Engineer: The target is a viral nucleoside diphosphate kinase: MNQRTFALVKSGAVSRGSVPRILDIIRAGGLEIVREEAVVPLSLDVAKQLYCGKEDMPYWTILMVSVTGSSGVYAMVLEGPDAVKKWRAMMGASKCDGSPTWRDTIRGRFGGPGEADNAVHGSDSPEAAEREIELFFPCVKH

The starting design is this minibinder: SEEMRKLRKEFAKRQGISESNLEPFDEERKILKLVLPQKNGDVIIIFVDENGDLIYYELYEKPENVEEAKKDSEEKFREFLEKREAAQ

The two are predicted to dock like this:
Amino acid sequence: MNQRTFALVKSGAVSRGSVPRILDIIRAGGLEIVREEAVVPLSLDVAKQLYCGKEDMPYWTILMVSVTGSSGVYAMVLEGPDAVKKWRAMMGASKCDGSPTWRDTIRGRFGGPGEADNAVHGSDSPEAAEREIELFFPCVKH
Amino acid sequence: SEEMRKLRKEFAKRQGISESNLEPFDEERKILKLVLPQKNGDVIIIFVDENGDLIYYELYEKPENVEEAKKDSEEKFREFLEKREAAQ
Repeated sequence: MNQRTFALVKSGAVSRGSVPRILDIIRAGGLEIVREEAVVPLSLDVAKQLYCGKEDMPYWTILMVSVTGSSGVYAMVLEGPDAVKKWRAMMGASKCDGSPTWRDTIRGRFGGPGEADNAVHGSDSPEAAEREIELFFPCVKH
Repeated sequence: SEEMRKLRKEFAKRQGISESNLEPFDEERKILKLVLPQKNGDVIIIFVDENGDLIYYELYEKPENVEEAKKDSEEKFREFLEKREAAQ
């Protein structure tokens, strides 16, 4: 069963030139990139909508700064079996969890120094994926 | 400098925050320091580059002296930068 998820390369990773290697990893992992677009820069209004419901979290400003850099972000729709869970597994944990396998995840490989920039975003549920896809790719069906 | 003042202004507008929360930290590297008091008394201190990208941060749980927290964050950030440059 093919499922869609929203995926984003955050502005720090875009600035570091990490997008092509991240795309290669996505394809090697068996997910198809069915939409992609650079958004340069991501507006604060859209960033707030992306992280809607997290306004009271202690990391709110860190989230906003992480996606609004002047190099912009790289937005994607990924498709494949169980794509929401698969993309999140490929991303890895937000911070180094001490495991040897974390260093092989996208966050382990492409995160910024000091764990402040975790390189990528992915939808945490199919419902979030639908909303986030519509936010970045309005009128996109399938 | 003029360039740092422009960066500070652009970043503050982008984030919808006051310029008073932003301090130049390193003119050569074009790094700004953002100091964000929280409602619960915590202070988050963030270092950003010329693109506005997040480099480093520290969380201080209810510091009694914000100026001491700033000094500590700068010392830790300098150590972080030295470590990153040595790894290059």

How does it sit?

Analyst: Binder F11, Q15, L36, I46, L54 and Y57 cover a target patch formed by T61, I62, V65 and A116. Binder R14 and Q15 hydrogen-bond to target T68, N51 to S15 and S70, and D53 to S11. Binder F80 and R84 rest against target P113. Every structure and outcome here is computed, not measured.

Engineer: Where does Q15H+I44V+Y56N+E75K stand relative to the starting template?

Analyst: Behind it in predicted binding. H15 keeps the hydrogen bond to target T68 but leaves V65, a loss that may outweigh V44 meeting target I62 and N56 meeting P113.

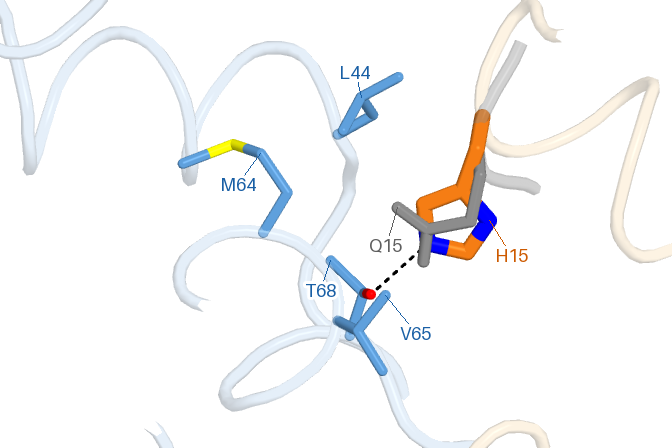
Q15H near target V65 and T68, with the old side chain gray, the new one orange and target residues blue. Only one of the repeated predictions is pictured each time, with dashes for its possible hydrogen bonds; the text counts only contacts that most of the models share.

Engineer: Is L54F+Y57T worse at binding than the template?

Analyst: Yes, it is predicted to be worse. F54 reaches further, to target S66 and D117, but T57 gives up target I62. The tyrosine's cover may be missed, or the new ring may fit awkwardly.

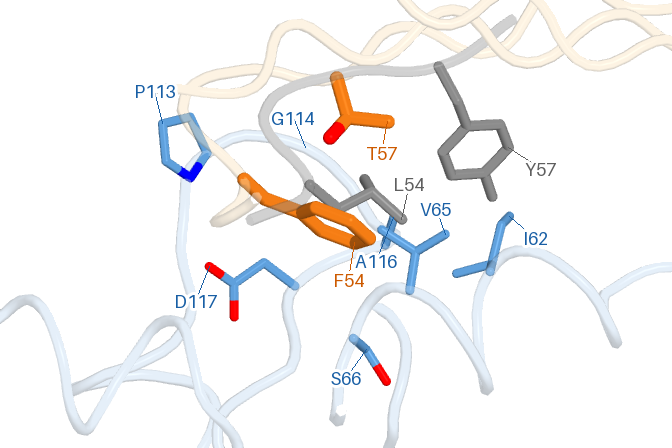
L54F+Y57T near target I62, V65 and A116.

Engineer: Is L54F+R84F a tighter or a looser binder?

Analyst: Far looser in prediction, with no reliable placement. Both mutants with F54 lose, which casts suspicion on the ring, though this one also replaces the arginine beside target P113.

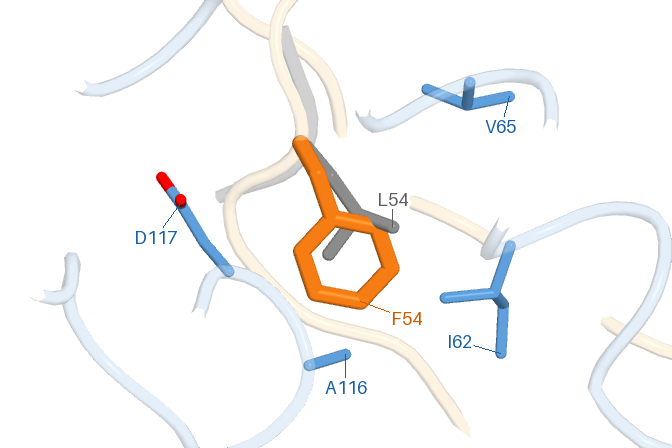
L54F near target I62, V65 and A116.

Engineer: True or false: F11L+R14E+Y56A+R84K strengthens binding.

Analyst: False; predicted binding falls sharply, and the docking is uncertain. F11 covers target V65 in the template, and R14 bonds to the T68 backbone. Glutamate cannot donate that hydrogen bond, which may contribute.

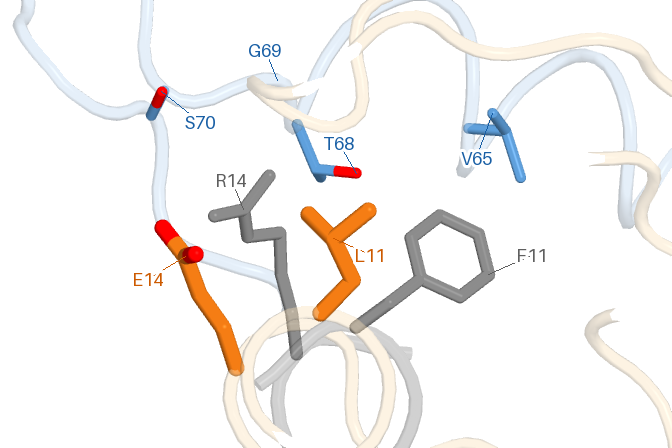
R14E+F11L near target V65, T68 and S70.

Engineer: How does R14W+L36Y compare?

Analyst: It falls behind in the modelling. W14 keeps the backbone bond to target T68 and turns toward P41, L42 and S43, while Y36 stays on target T61. Binder Q15 loses target V65 and N51 loses a bond to S70, so the bulkier residues may disturb their neighbours.

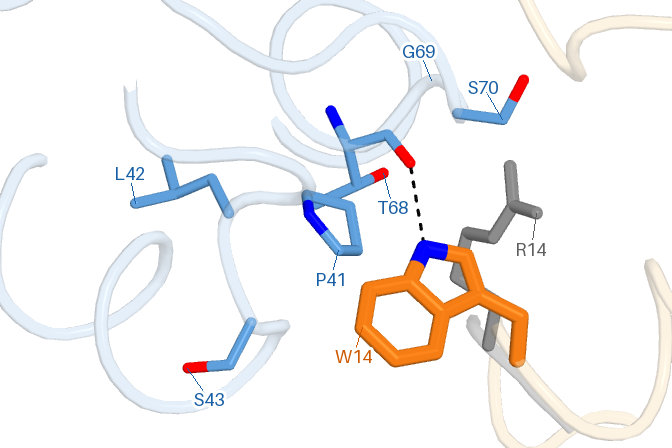
R14W near target P41, L42, S43 and T68.

Engineer: Is Q15V+Q38K+D53E+L59I worse?

Analyst: Yes, as computed. V15 stays on target V65 but cannot hydrogen-bond to T68. E53 keeps the bond to target S11 and adds the G12 backbone, while K38 and I59 offer little contact. No culprit is isolated.

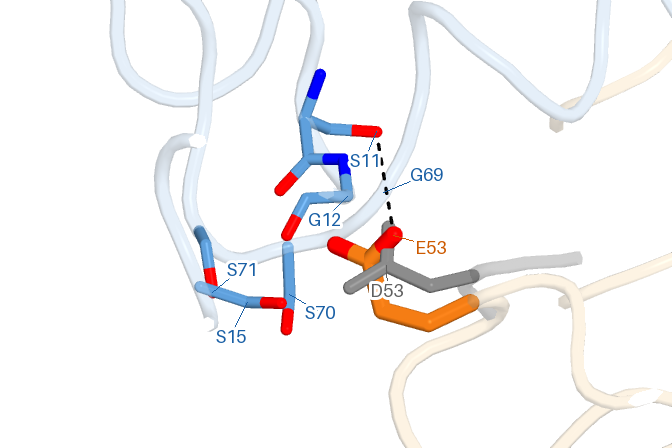
D53E near target S11 and G12.

Engineer: Is D53E+I55L+N65T+E82K tighter or looser?

Analyst: Tighter in prediction, and it becomes the template. E53 bonds to target S11 and the G12 backbone and lies against S15 and G69. L55 only grazes the target, and T65 and K82 make no lasting contact. Binder L59 gains target I62, while N51 loses a bond to S70. Glutamate's longer reach plausibly helps, but D53E also appears in the preceding loser.

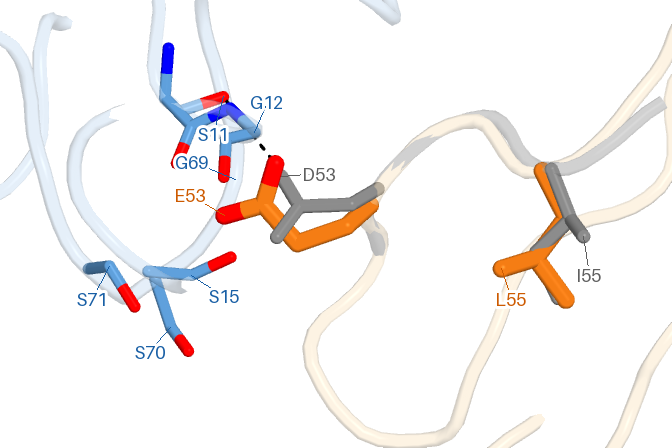
D53E+I55L, with target S11, G12 and S15.

Engineer: True or false: N51S+E53F+Y56E+L59F strengthens binding.

Analyst: False; it is predicted to be much weaker, with no trustworthy pose. A phenylalanine side chain cannot replace E53's hydrogen bonds, though the other mutations may share the blame.

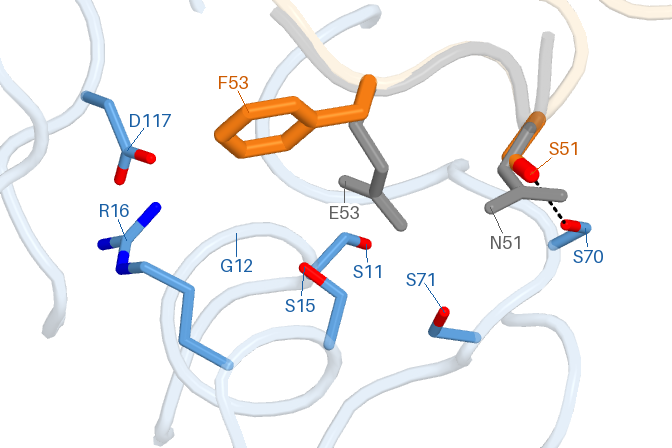
E53F+N51S near target S11, G12 and S70.

Engineer: Where does L34P+I44V+E53R+Y57A stand?

Analyst: Far behind in prediction. R53 loses the bonds to target S11 and G12 and puts positive charge near target R16, suggesting repulsion. A57 loses target A116, and P34 may distort its strand, since proline lacks a backbone hydrogen-bond donor.

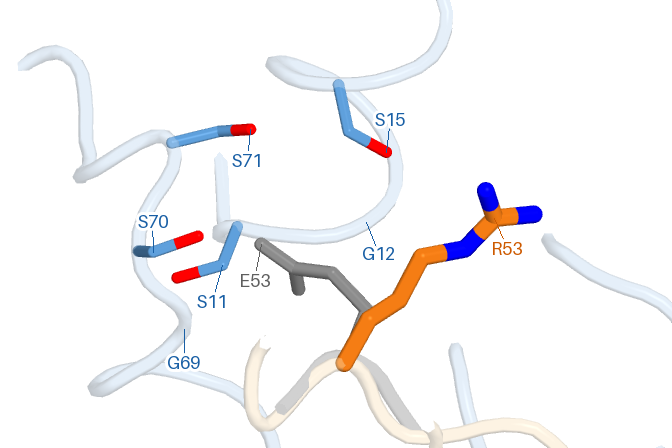
E53R near target S11, G12 and S15.

Engineer: Is N51Y+L59M worse?

Analyst: No, their predicted binding is comparable, and the template stays. Y51 still bonds to target S70 through its backbone, which probably explains the tolerance. M59 keeps target I62 and adds P58 without a clear gain.

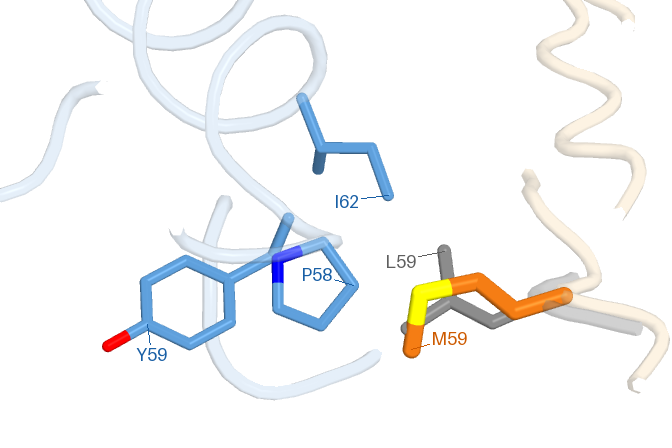
L59M near target P58, Y59 and I62.

Engineer: Is R14I+Q15Y+L34S+I46T tighter or looser?

Analyst: Much looser as modelled, and its position is unresolved. It alters both helix residues that meet target T68 and makes I46 polar, where isoleucine covers target T61 and I62. Either could be costly.

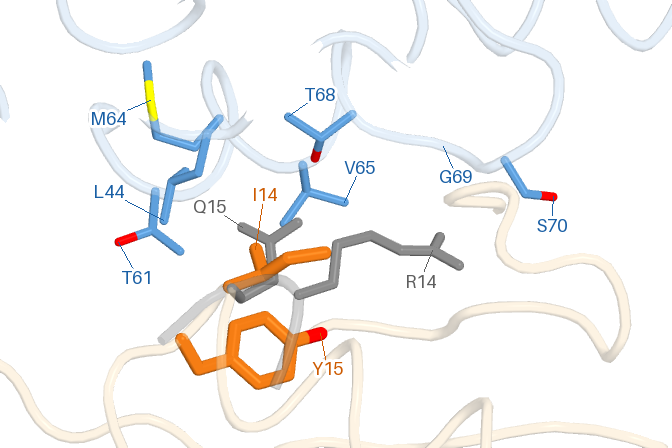
R14I+Q15Y near target V65, T68 and S70, with the mutant laid onto the template's pose.

Engineer: True or false: R14L+Q15L+L55T+F80L strengthens binding.

Analyst: False; predicted binding drops steeply. L14 only brushes the target, L15 keeps target V65 without the T68 bond, and L80 loses target P113 and G114. Contact thins on both binder helices, which probably adds up.

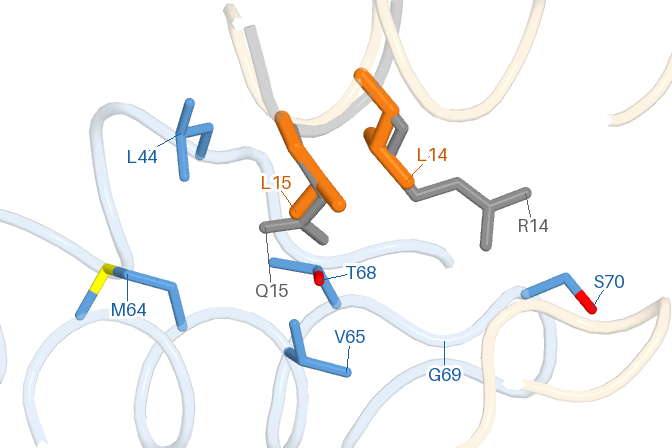
Q15L+R14L near target V65, T68 and S70.

Engineer: How does V48W+Y57I compare?

Analyst: It is predicted to trail badly, with no dependable arrangement. Tryptophan may crowd a spot where valine just grazes target V65, and isoleucine may not replace Y57's broad ring over target I62 and A116.

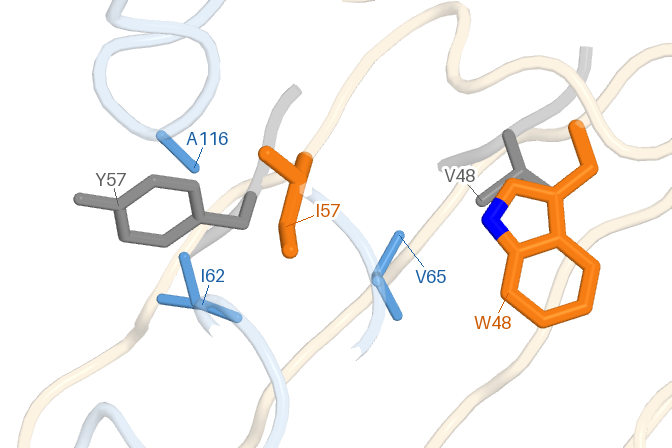
Y57I+V48W near target I62, V65 and A116.

Engineer: Is I44V+L59I worse?

Analyst: No, it is predicted to be better, and becomes the template. V44 stays on target I62, and I59 covers P58 as well as I62, although binder F11 leaves target V65. Both new residues are beta-branched and suit strands, so the fit may be neater. Added contact alone is no explanation, since M59 also reaches target P58, and each mutation has appeared in a losing combination.

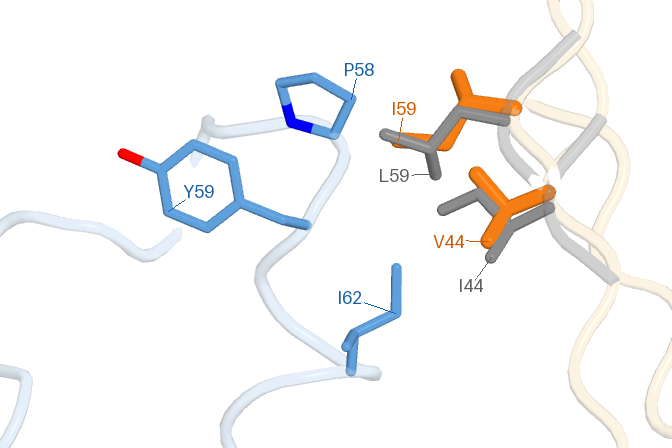
L59I+I44V near target P58, Y59 and I62.

Engineer: Is G16M+G52P+L55F+F80Y tighter or looser?

Analyst: Far looser in prediction. M16 meets target L44, Y80 keeps P113, and F55 spreads across target I62, V65 and A116. However, binder E53 loses its bonds to target S11 and G12. Proline in place of flexible glycine, or the new ring at 55, may reshape that loop.

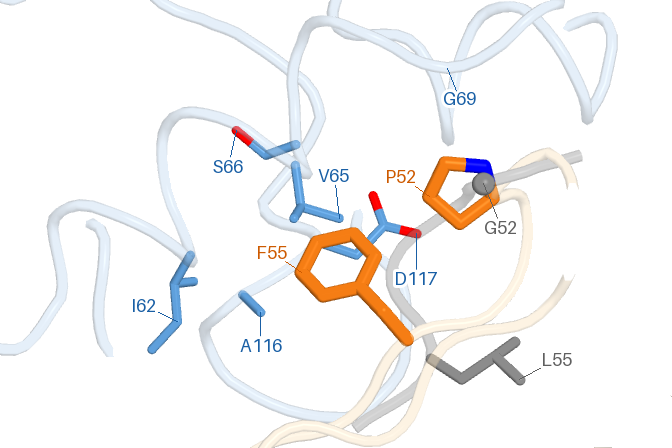
L55F+G52P near target I62, V65, G69 and A116.

Engineer: True or false: L54F+Y57I+F80H+R84F strengthens binding.

Analyst: False; computed binding is much weaker. F54 again touches more of the target, but I57 only skims it, H80 leaves target P113, and binder E53 loses target S11. Wider contact at 54 apparently fails to offset these losses.

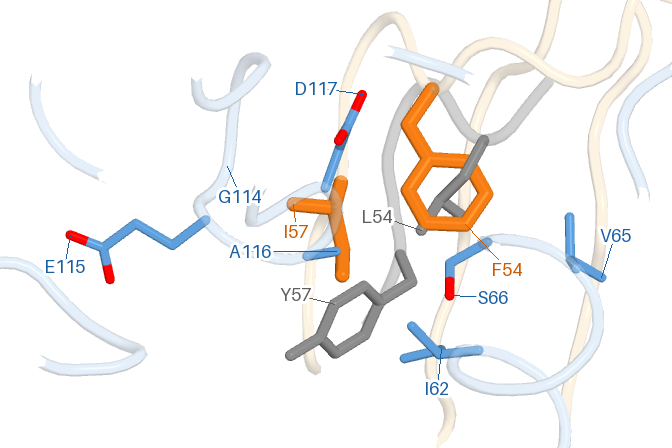
L54F+Y57I near target I62, V65 and A116.

Engineer: Where does Q15I+E27P stand?

Analyst: Level in prediction, so the template stays. I15 gives up the bond to target T68 but keeps V65, which binder F11 regains. P27 has no stable target contact. Nonpolar packing may compensate for the missing bond.

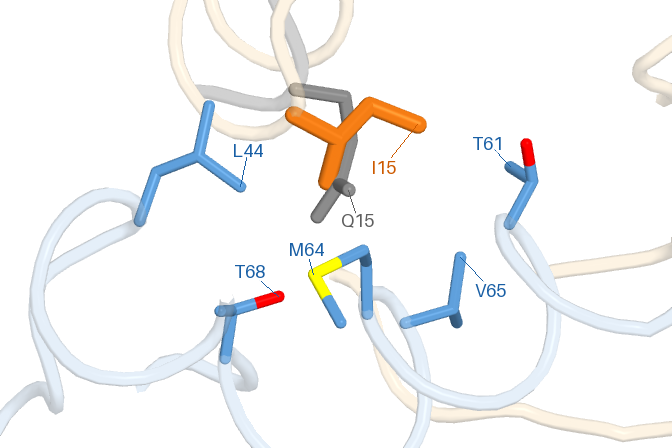
Q15I near target V65 and T68.

Engineer: Is L36I+E53M worse?

Analyst: Yes, it is predicted to be worse. I36 still meets target T61. M53 lies against target S11 and G12 without glutamate's hydrogen bonds, suggesting that filling this polar site is not enough.

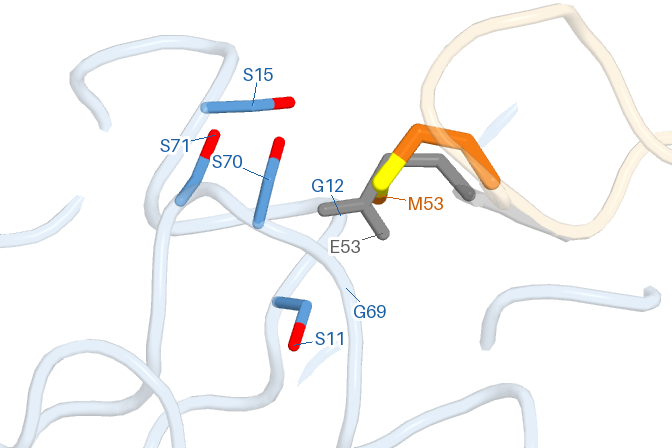
E53M near target S11 and G12.

Engineer: Is Q15I+Q38K tighter or looser?

Analyst: Neither; predicted affinity about matches the template, which stays. I15 again keeps target V65, binder F11 returns to it, and K38 makes no persistent contact. The hydrogen bond to target T68 looks dispensable here.

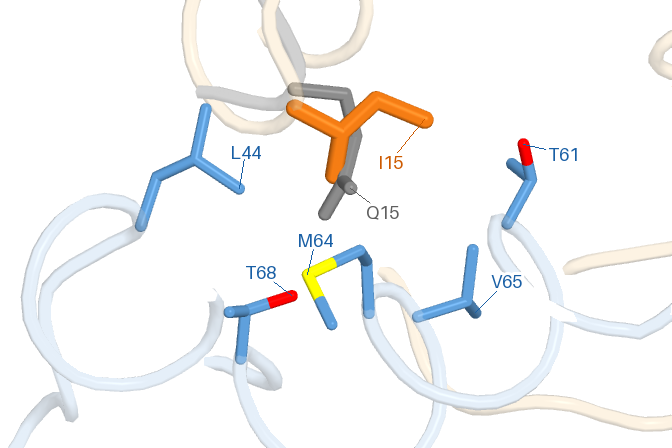
Q15I near target T61, V65 and T68.

Engineer: Which design comes out best?

Analyst: The one carrying I44V+D53E+I55L+L59I+N65T+E82K, which has a confidently modelled interface and is predicted to bind better than the start. Its sequence is: SEEMRKLRKEFAKRQGISESNLEPFDEERKILKLVLPQKNGDVVIIFVDENGELLYYEIYEKPETVEEAKKDSEEKFREFLKKREAAQ

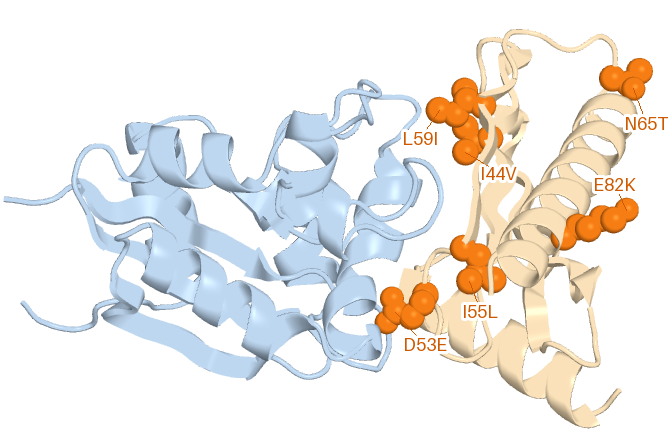
The final complex, with the target pale blue, the binder pale orange and side chains that differ from the start as orange spheres.

Engineer: What does this target want from a binder?

Analyst: The predictions favor moderately sized nonpolar side chains over target P58, T61, I62, V65 and A116, supplied by binder L36, V44, I46, L54 and I59. They favor rings at binder 57, over target I62 and A116, and at 80, against target P113. Binder 53 does best as glutamate, bonding to target S11 and G12. Binder 51 holds target S70 through its backbone and tolerates tyrosine, while 15 can cover target V65 with glutamine or isoleucine.

The predictions disfavor positive or nonpolar residues at binder 53, phenylalanine at 54, smaller residues at 57, and replacing R14. These warnings all come from combined mutations, so each is an inference.